User: The target is a MerR-family DNA-binding transcriptional regulator from Bacillales, possibly just one domain of it, and the binder is a nanobody.

Target sequence: MESIYSIAEISQKTNLSYDTIRYYGKLGLLPPTKLNDHGRREYGTIHLERLTFISHLKRTGMPLKEIETYMSLATTKQYVNCYRVLCAHKLNIEMQLKEIQASLDVVNYKIDHFYQLMEQLNLGGE

Starting nanobody: QVQLQESGGGLVQPGGSLRLSCAASGLSISNDDMSWYRQAPGKERELVATTFTFKGLTQYADSVKGRFTISRDNAKNTVSLQMNSLKPEDTAVYYCNLDVVSSGDETLYWGQGTQVTVSS

Folding the sequences together gives this model.
């Protein structure tokens, strides 16, 4: 049984503005939506999954134009090219993870030695 | 009651120009997205151009980029589509669409359509 969401509900679940969701739809990044008997657009589980995926790609640095290209490749069943795009982006994400870990290591060092560092700054006193 | 009325369609020769207009009544368009769609006989309706209230963004179908310009006039509550360098494949009924979000629901309003025919 597929869940049905209003734009408000899918906005809340994805943390995307109404404007962003509608913009992505107009770009062709979302599957077609249905209208209910009152003319209101209904979003489904596939739209939630797609918006979540797009959000992760954007957050990790994939430009929107590249996401559009990926969706076009998927729609035209060019799956080998889709796979290559994902593999390339995975390497980029792995690099980002390495950089974040290095930053965390620096912060941890400062925390672990905090009072020692502060004591050195105060060595001129009595 | 929200109503959309298109105008400006007609017969034009290849290479010619037309300007479509869509007047909205019953709702201000200042906070909503407005689009032009077209439907040729035997084909599905397709998005041609959108003007977003957000950041003043516009978007065009690849087949019309550089030839068509969408614009809105919030004071007159209208949206227009300037169509230049028209081709026979642009022949279709053109529909104005208003995409409204109110109380957490998204509702689509459509005009009646205006015929554009590009033929020598």
């Amino acid at each position: 049984m597929e869940s049905i969401y209003s734009i408000a509900e899918i906005s809340q679940k994805t943390n995307l503005s109404y404007d962003t969701i509608r913009y992505y739809g107009k770009l062709g990044l979302l599957p077609p939506t249905k209208l209910n008997d009152h003319g209101r657009r209904e979003y489904g589980t596939i739209h939630l999954e797609r918006l979540t995926f797009i959000s992760h790609l954007k957050r990790t640095g994939m430009p929107l134009k590249e996401i559009e290209t990926y969706m076009s490749l998927a729609t035209t069943k060019q799956y080998v090219n889709c796979y290559r795009v994902l593999c390339a982006h995975k390497l980029n994400i792995e690099m980002q993870l390495k950089e974040i870990q290095a930053s965390l290591d620096v912060v941890n060092y400062k925390i672990d030695h905090f009072y020692q560092l502060m004591e050195q700054l105060n060595l001129g006193g009595e | 009651q929200v109503q959309l009325q298109e105008s400006g369609g007609g017969l034009v020769q290849p290479g010619g120009s037309l300007r479509l207009s869509c007047a909205a009544s019953g709702l201000s368009i200042s906070n909503d997205d407005m689009s032009w769609y077209r439907q040729a006989p035997g084909k599905e309706r397709e998005l041609v151009a959108t003007t977003f209230t957000f950041k003043g963004l516009t978007q065009y179908a690849d087949s019309v980029k550089g030839r068509f310009t969408i614009s809105r006039d919030n004071a007159k509550n209208t949206v227009s589509l300037q169509m230049n360098s028209l081709k026979p494949e642009d022949t279709a009924v053109y529909y104005c669409n208003l995409d409204v979000v109110s109380s957490g629901d998204e509702t689509l309003y459509w005009g009646q359509g205006t015929q554009v025919t590009v033929s020598s």

Where is the site?

Model: It spans the target's helical residues Ile7, Ala8, Tyr18, Asp19, Thr20, Arg22, Tyr23 and Lys26, strand residues Leu35 and Gly39 to Arg41, and nearby loops. Numbering runs sequentially along each chain, with no antibody scheme. All structures and outcomes here are computed, so any verdict on binding is a prediction.

User: What does Leu108Ile do, in the nanobody's CDR3 loop?

Model: It scores above the starting design and becomes the current lead. Like leucine, isoleucine rests against the target's Leu35 and Arg41, but it adds a backbone-to-backbone hydrogen bond with target Gly39. Branching near the backbone favors an extended chain, which may help that bond form.

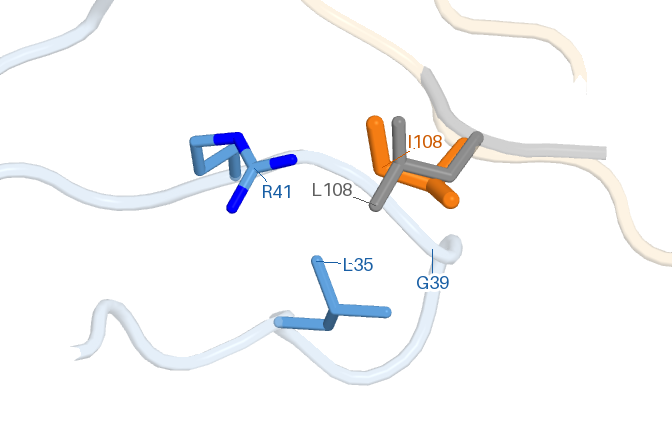
Leu108Ile beside target Leu35, Gly39 and Arg41, with the old side chain gray, the new one orange and target residues blue. Here and below, any dashes link polar atoms that lie close in one sampled model; the text goes by what most predictions agree on, which may be fewer bonds.

User: And Ser35Gln, in CDR1?

Model: This swap scores below the current lead and is dropped. Serine only grazes the target's Lys26, while glutamine presses against it. The longer side chain may crowd that lysine.

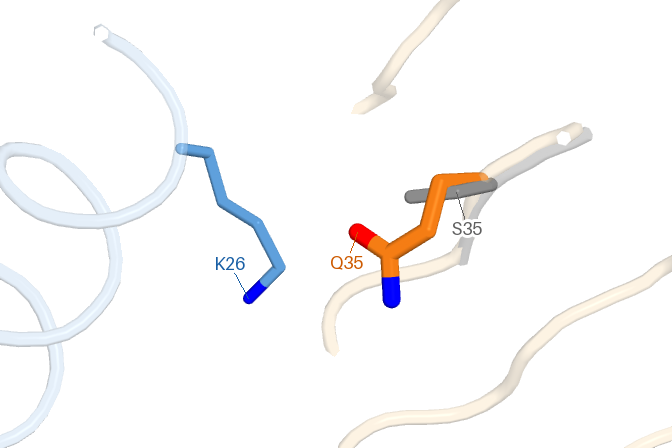
Ser35Gln with target Lys26.

User: How does Asp105Gln fare in CDR3?

Model: It scores above the current lead and takes its place. Aspartate forms a salt bridge with the target's Arg40; glutamine gives that up but still lies against the arginine. The contacts don't explain the gain, though an exposed salt bridge can be worth little when water competes for both charges.

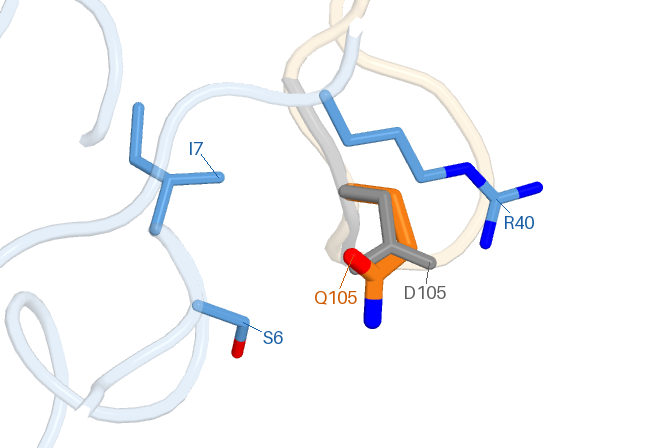
Asp105Gln near target Ser6, Ile7 and Arg40.

User: What about Thr53Val in CDR2?

Model: The two designs score about level, so threonine stays. It has no lasting contact with the target, whereas valine touches target Asp19. A nonpolar group presumably gains little beside a carboxylate.

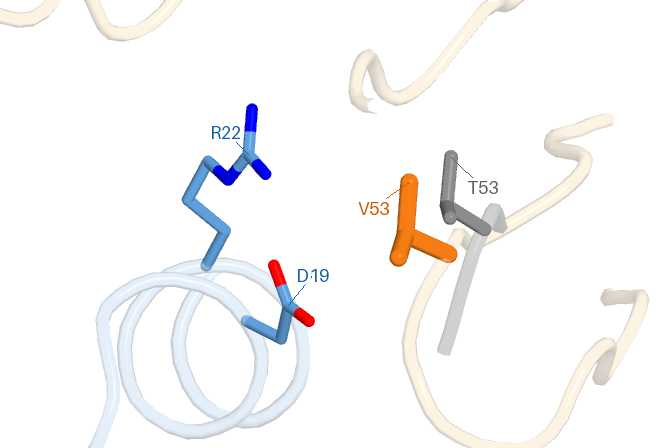
Thr53Val near target Asp19 and Arg22.

User: What happens with Gly104Pro in CDR3?

Model: It scores far below the current lead. Glycine's backbone hydrogen-bonds to that of target Ala8, and with proline the model finds no reliable placement for the nanobody. Proline restricts the backbone and lacks an amide hydrogen, either of which could disrupt that close approach.

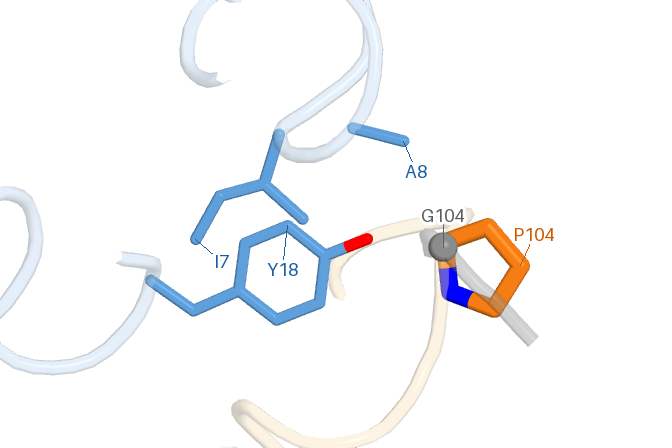
Gly104Pro, laid onto the earlier design's pose, near target Ile7, Ala8 and Tyr18.

User: And Val101Asn, in the same loop?

Model: That lands far below the current lead. Valine nestles among the target's Ile7, Tyr18 and Arg22, but asparagine keeps only Tyr18. The nanobody's Asp99 also stops packing against target Arg22. A polar amide seems a poor fit among these side chains' hydrocarbon surfaces.

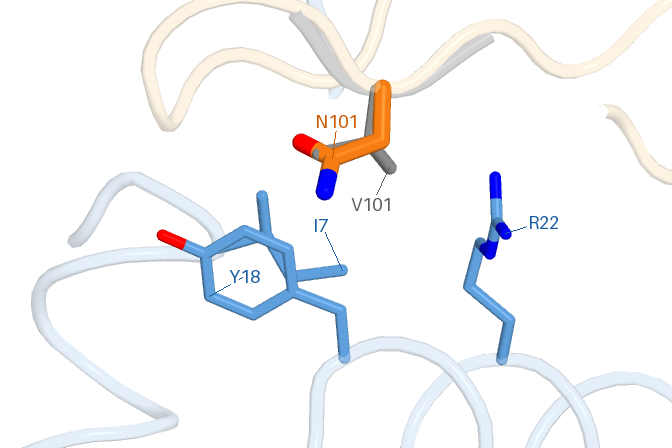
Val101Asn with target Ile7, Tyr18 and Arg22.

User: How does Phe54Tyr compare, in CDR2?

Model: It roughly ties with the current lead and isn't kept. Both rings lie against target Asp19 and Tyr23, and tyrosine also reaches Thr20. The nanobody's Thr53 picks up target Asp19, but its Gln59 loses a hydrogen bond to the target's Lys26 backbone and contact with Leu27. Gains and losses may cancel.

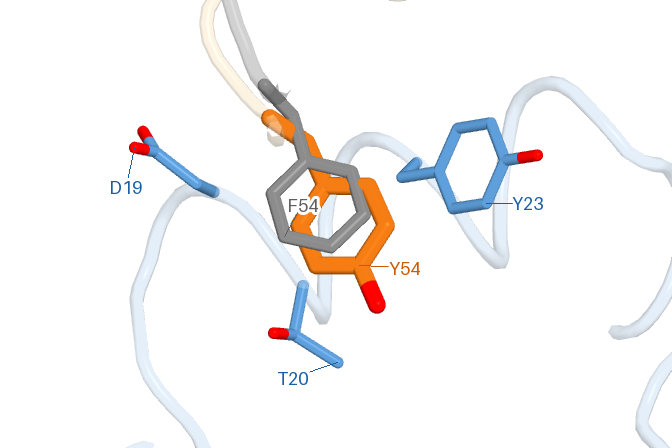
Phe54Tyr with target Asp19, Thr20 and Tyr23.

User: What does Leu57Met do in CDR2?

Model: The score hardly moves, and leucine stays. Either hydrophobic side chain covers the target's Tyr23, suggesting some freedom of shape here. The nanobody's Asp99 loses its packing against target Arg22, at no evident cost.

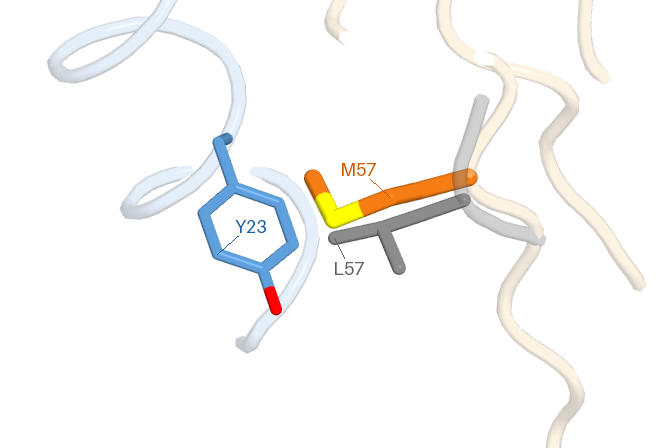
Leu57Met with target Tyr23.

User: What about Glu106Gln in CDR3?

Model: Glutamine scores below the current lead. It preserves glutamate's packing against target Ile7, Arg22 and Arg41, the backbone bond to Arg41 and the hydrogen bond to Tyr43, but loses the salt bridge to Arg41. The nanobody's Asp99 loses its own bridge to that arginine, and its Gln59 lets go of the target's Lys26 backbone. With shape nearly unchanged, the missing charge is the likely cause.

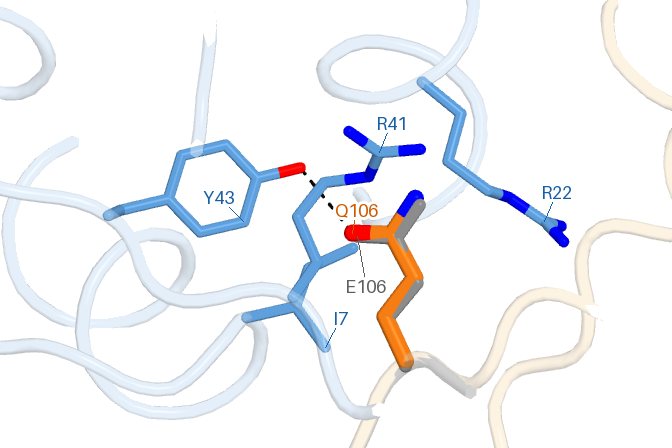
Glu106Gln with target Ile7, Arg22, Arg41 and Tyr43.

User: Back in CDR2, how does Leu57Ile fare?

Model: It comes out about even, leaving the current lead in place. Isoleucine sits on target Tyr23 as leucine does, though the hydrogen bond from nanobody Gln59 to the target's Lys26 backbone disappears. Hydrophobic cover seems to matter more here than branching.

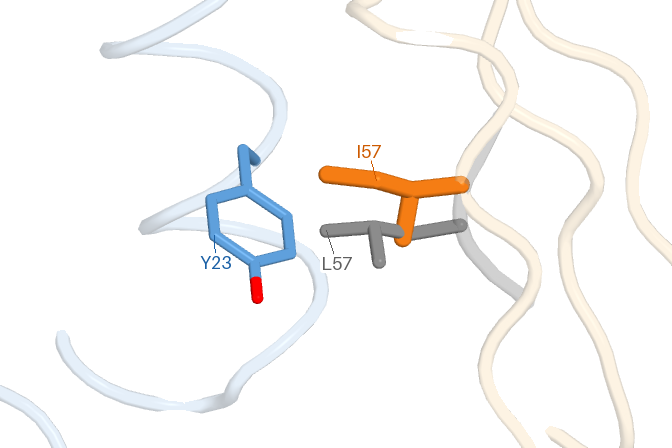
Leu57Ile with target Tyr23.

User: And Gly104Ala in CDR3?

Model: Alanine scores below the current lead, though less severely than proline. The backbone bond to target Ala8 is lost, and alanine merely brushes the target's Ser6, Ile7, Ala8 and Tyr18. Together, the two swaps suggest that the loop needs glycine's small size or flexibility to get close.

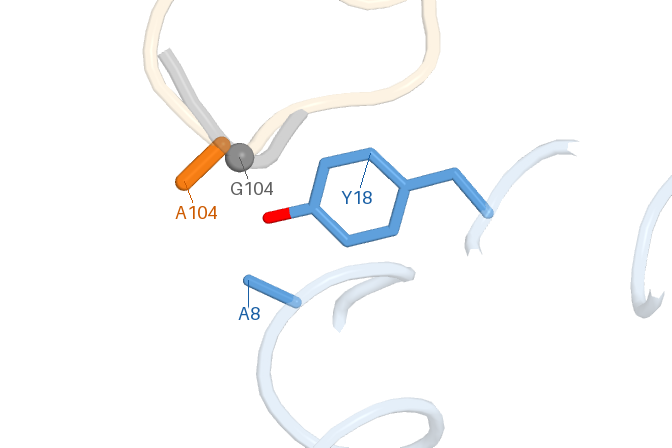
Gly104Ala near target Ala8 and Tyr18.

User: What comes of Asp99Asn in CDR3?

Model: The score falls far below that of the current lead. Aspartate forms salt bridges with target Arg22, Lys26 and Arg41, plus a backbone hydrogen bond to Arg22. With asparagine, no dependable binding arrangement is predicted. The two are almost the same size, which points to negative charge as the anchor in this basic cluster.

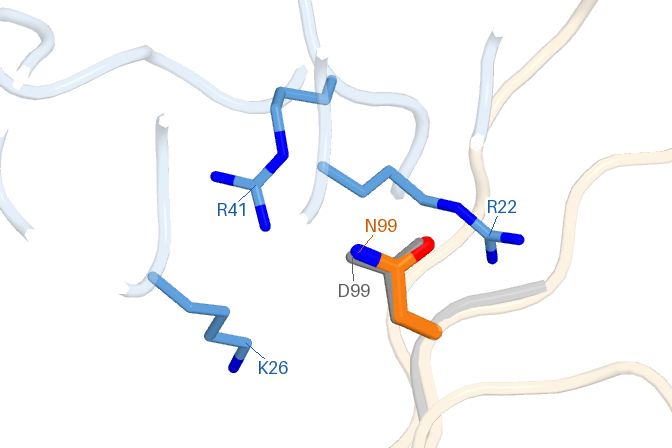
Asp99Asn with target Arg22, Lys26 and Arg41.

User: How about Glu106Trp, also in CDR3?

Model: Tryptophan scores far below the current lead. Glutamate fits among target Ile7, Arg22, Arg41 and Tyr43, but with tryptophan the model cannot settle on a complex. It removes the charge, as glutamine does, and its bulky ring probably doesn't fit, which would explain the steeper drop.

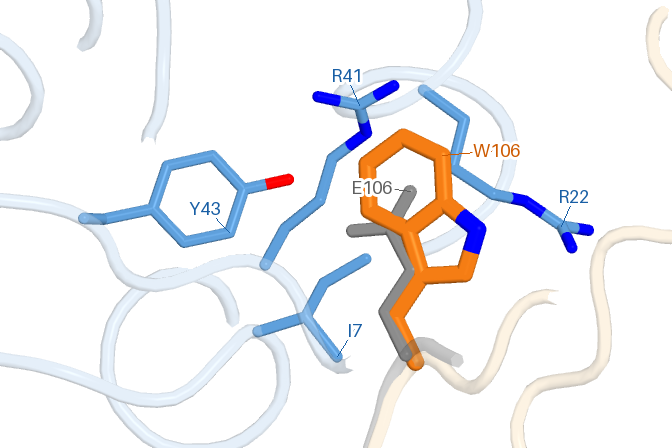
Glu106Trp with target Ile7, Arg22, Arg41 and Tyr43.

User: And its neighbor, with Gln105Phe?

Model: This trial scores on a par with the current lead, so glutamine remains. Phenylalanine keeps the contact with target Arg40 and adds Ser6, while the nanobody's Gln59 loses its bond to the target's Lys26 backbone. The position appears to accept quite different neutral side chains.

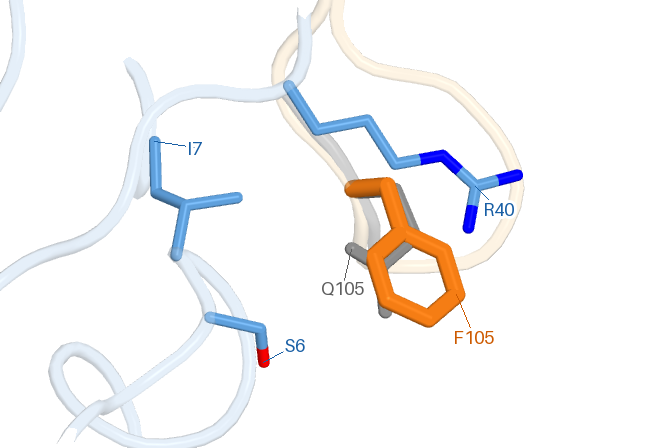
Gln105Phe near target Ser6, Ile7 and Arg40.

User: What does Ser35Ala do in CDR1?

Model: It scores above the current lead and is carried forward. Serine skims target Lys26, while alanine makes no consistent target contact. Elsewhere, the nanobody's Asp33 gains a salt bridge to that lysine, and its Phe52 gains contact with target Asp19 and Arg22. Nanobody Gln59 and Asp99 stop packing against target Leu27 and Arg22, respectively. The benefit looks indirect: a smaller residue may let the lysine settle, consistent with larger glutamine scoring lower.

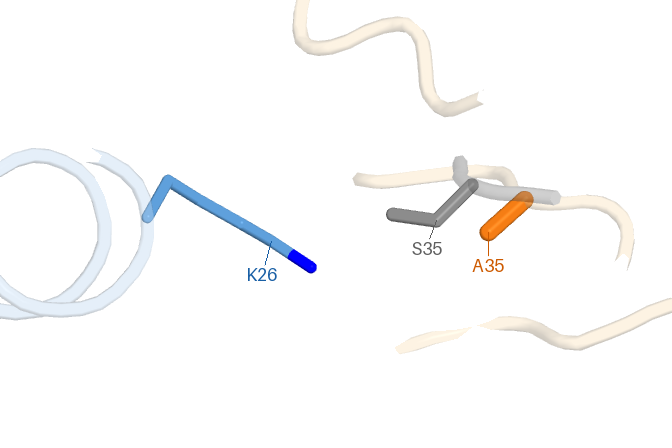
Ser35Ala with target Lys26.

User: With that alanine in place, how does Thr53Val fare in CDR2?

Model: This time it scores below the current lead, so threonine stays. Valine again touches target Asp19, and nanobody Asp99 regains packing with target Arg22 and a salt bridge with Lys26. However, the new contacts that nanobody Asp33 and Phe52 make alongside Ala35 vanish. Valine seems to undo that arrangement, so a swap's effect can depend on its background.

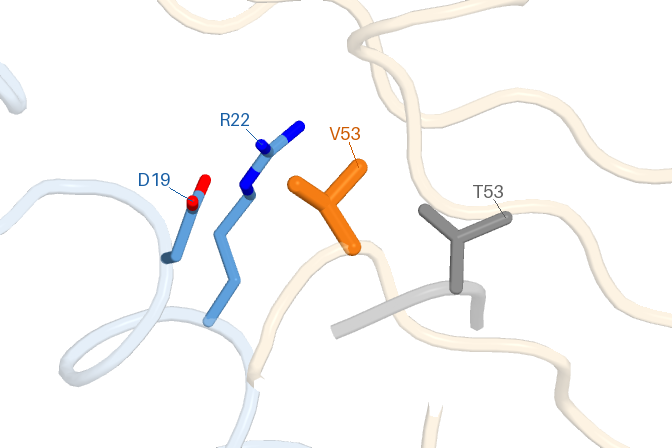
Thr53Val near target Asp19 and Arg22.

User: And Thr58Ile in CDR2?

Model: There is no real difference in score, and the swap isn't kept. Neither residue makes a persistent contact with the target, which probably explains the indifference.

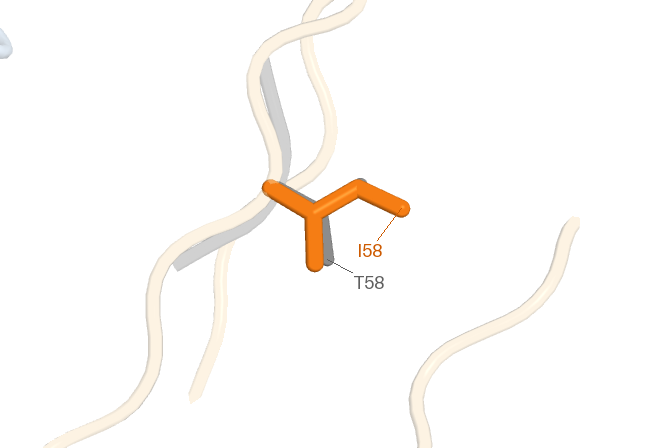
Thr58Ile, with no target residue close enough to be drawn.

User: Which design comes out best overall?

Model: The one combining Leu108Ile, Asp105Gln and Ser35Ala. It scores far above the start in predicted binding, and its modeled interface is moderately confident.

Final nanobody: QVQLQESGGGLVQPGGSLRLSCAASGLSISNDDMAWYRQAPGKERELVATTFTFKGLTQYADSVKGRFTISRDNAKNTVSLQMNSLKPEDTAVYYCNLDVVSSGQETIYWGQGTQVTVSS

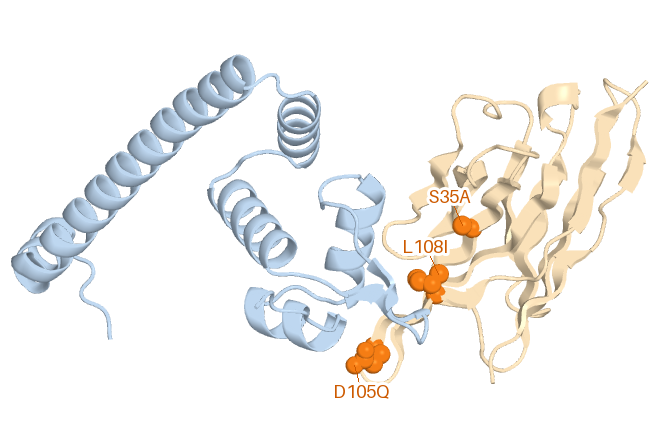
The whole final complex, with the target pale blue, the nanobody pale orange and side chains that differ from the start as orange spheres.

User: So what does this target want from a binder?

Model: The predictions favor a CDR3 with acidic side chains at 99 and 106, facing the target's Arg22 and Arg41. They also favor hydrophobic valine at binder position 101, glycine at 104 for backbone bonding to target Ala8, and isoleucine at 108, whose backbone pairs with target Gly39. Binder position 105 does better with neutral glutamine or phenylalanine than with aspartate.

In CDR2, aromatic and hydrophobic side chains at 52, 54 and 57 cover the target's helix around Tyr23, with some latitude at 54 and 57. In CDR1, small alanine at 35 is favored, alongside Asp33 pairing with target Lys26.

The binder swaps that the predictions advise against are neutralizing 99 or 106, adding bulk at 106, putting polar asparagine at 101, replacing Gly104, enlarging 35 to glutamine, and combining Val53 with Ala35.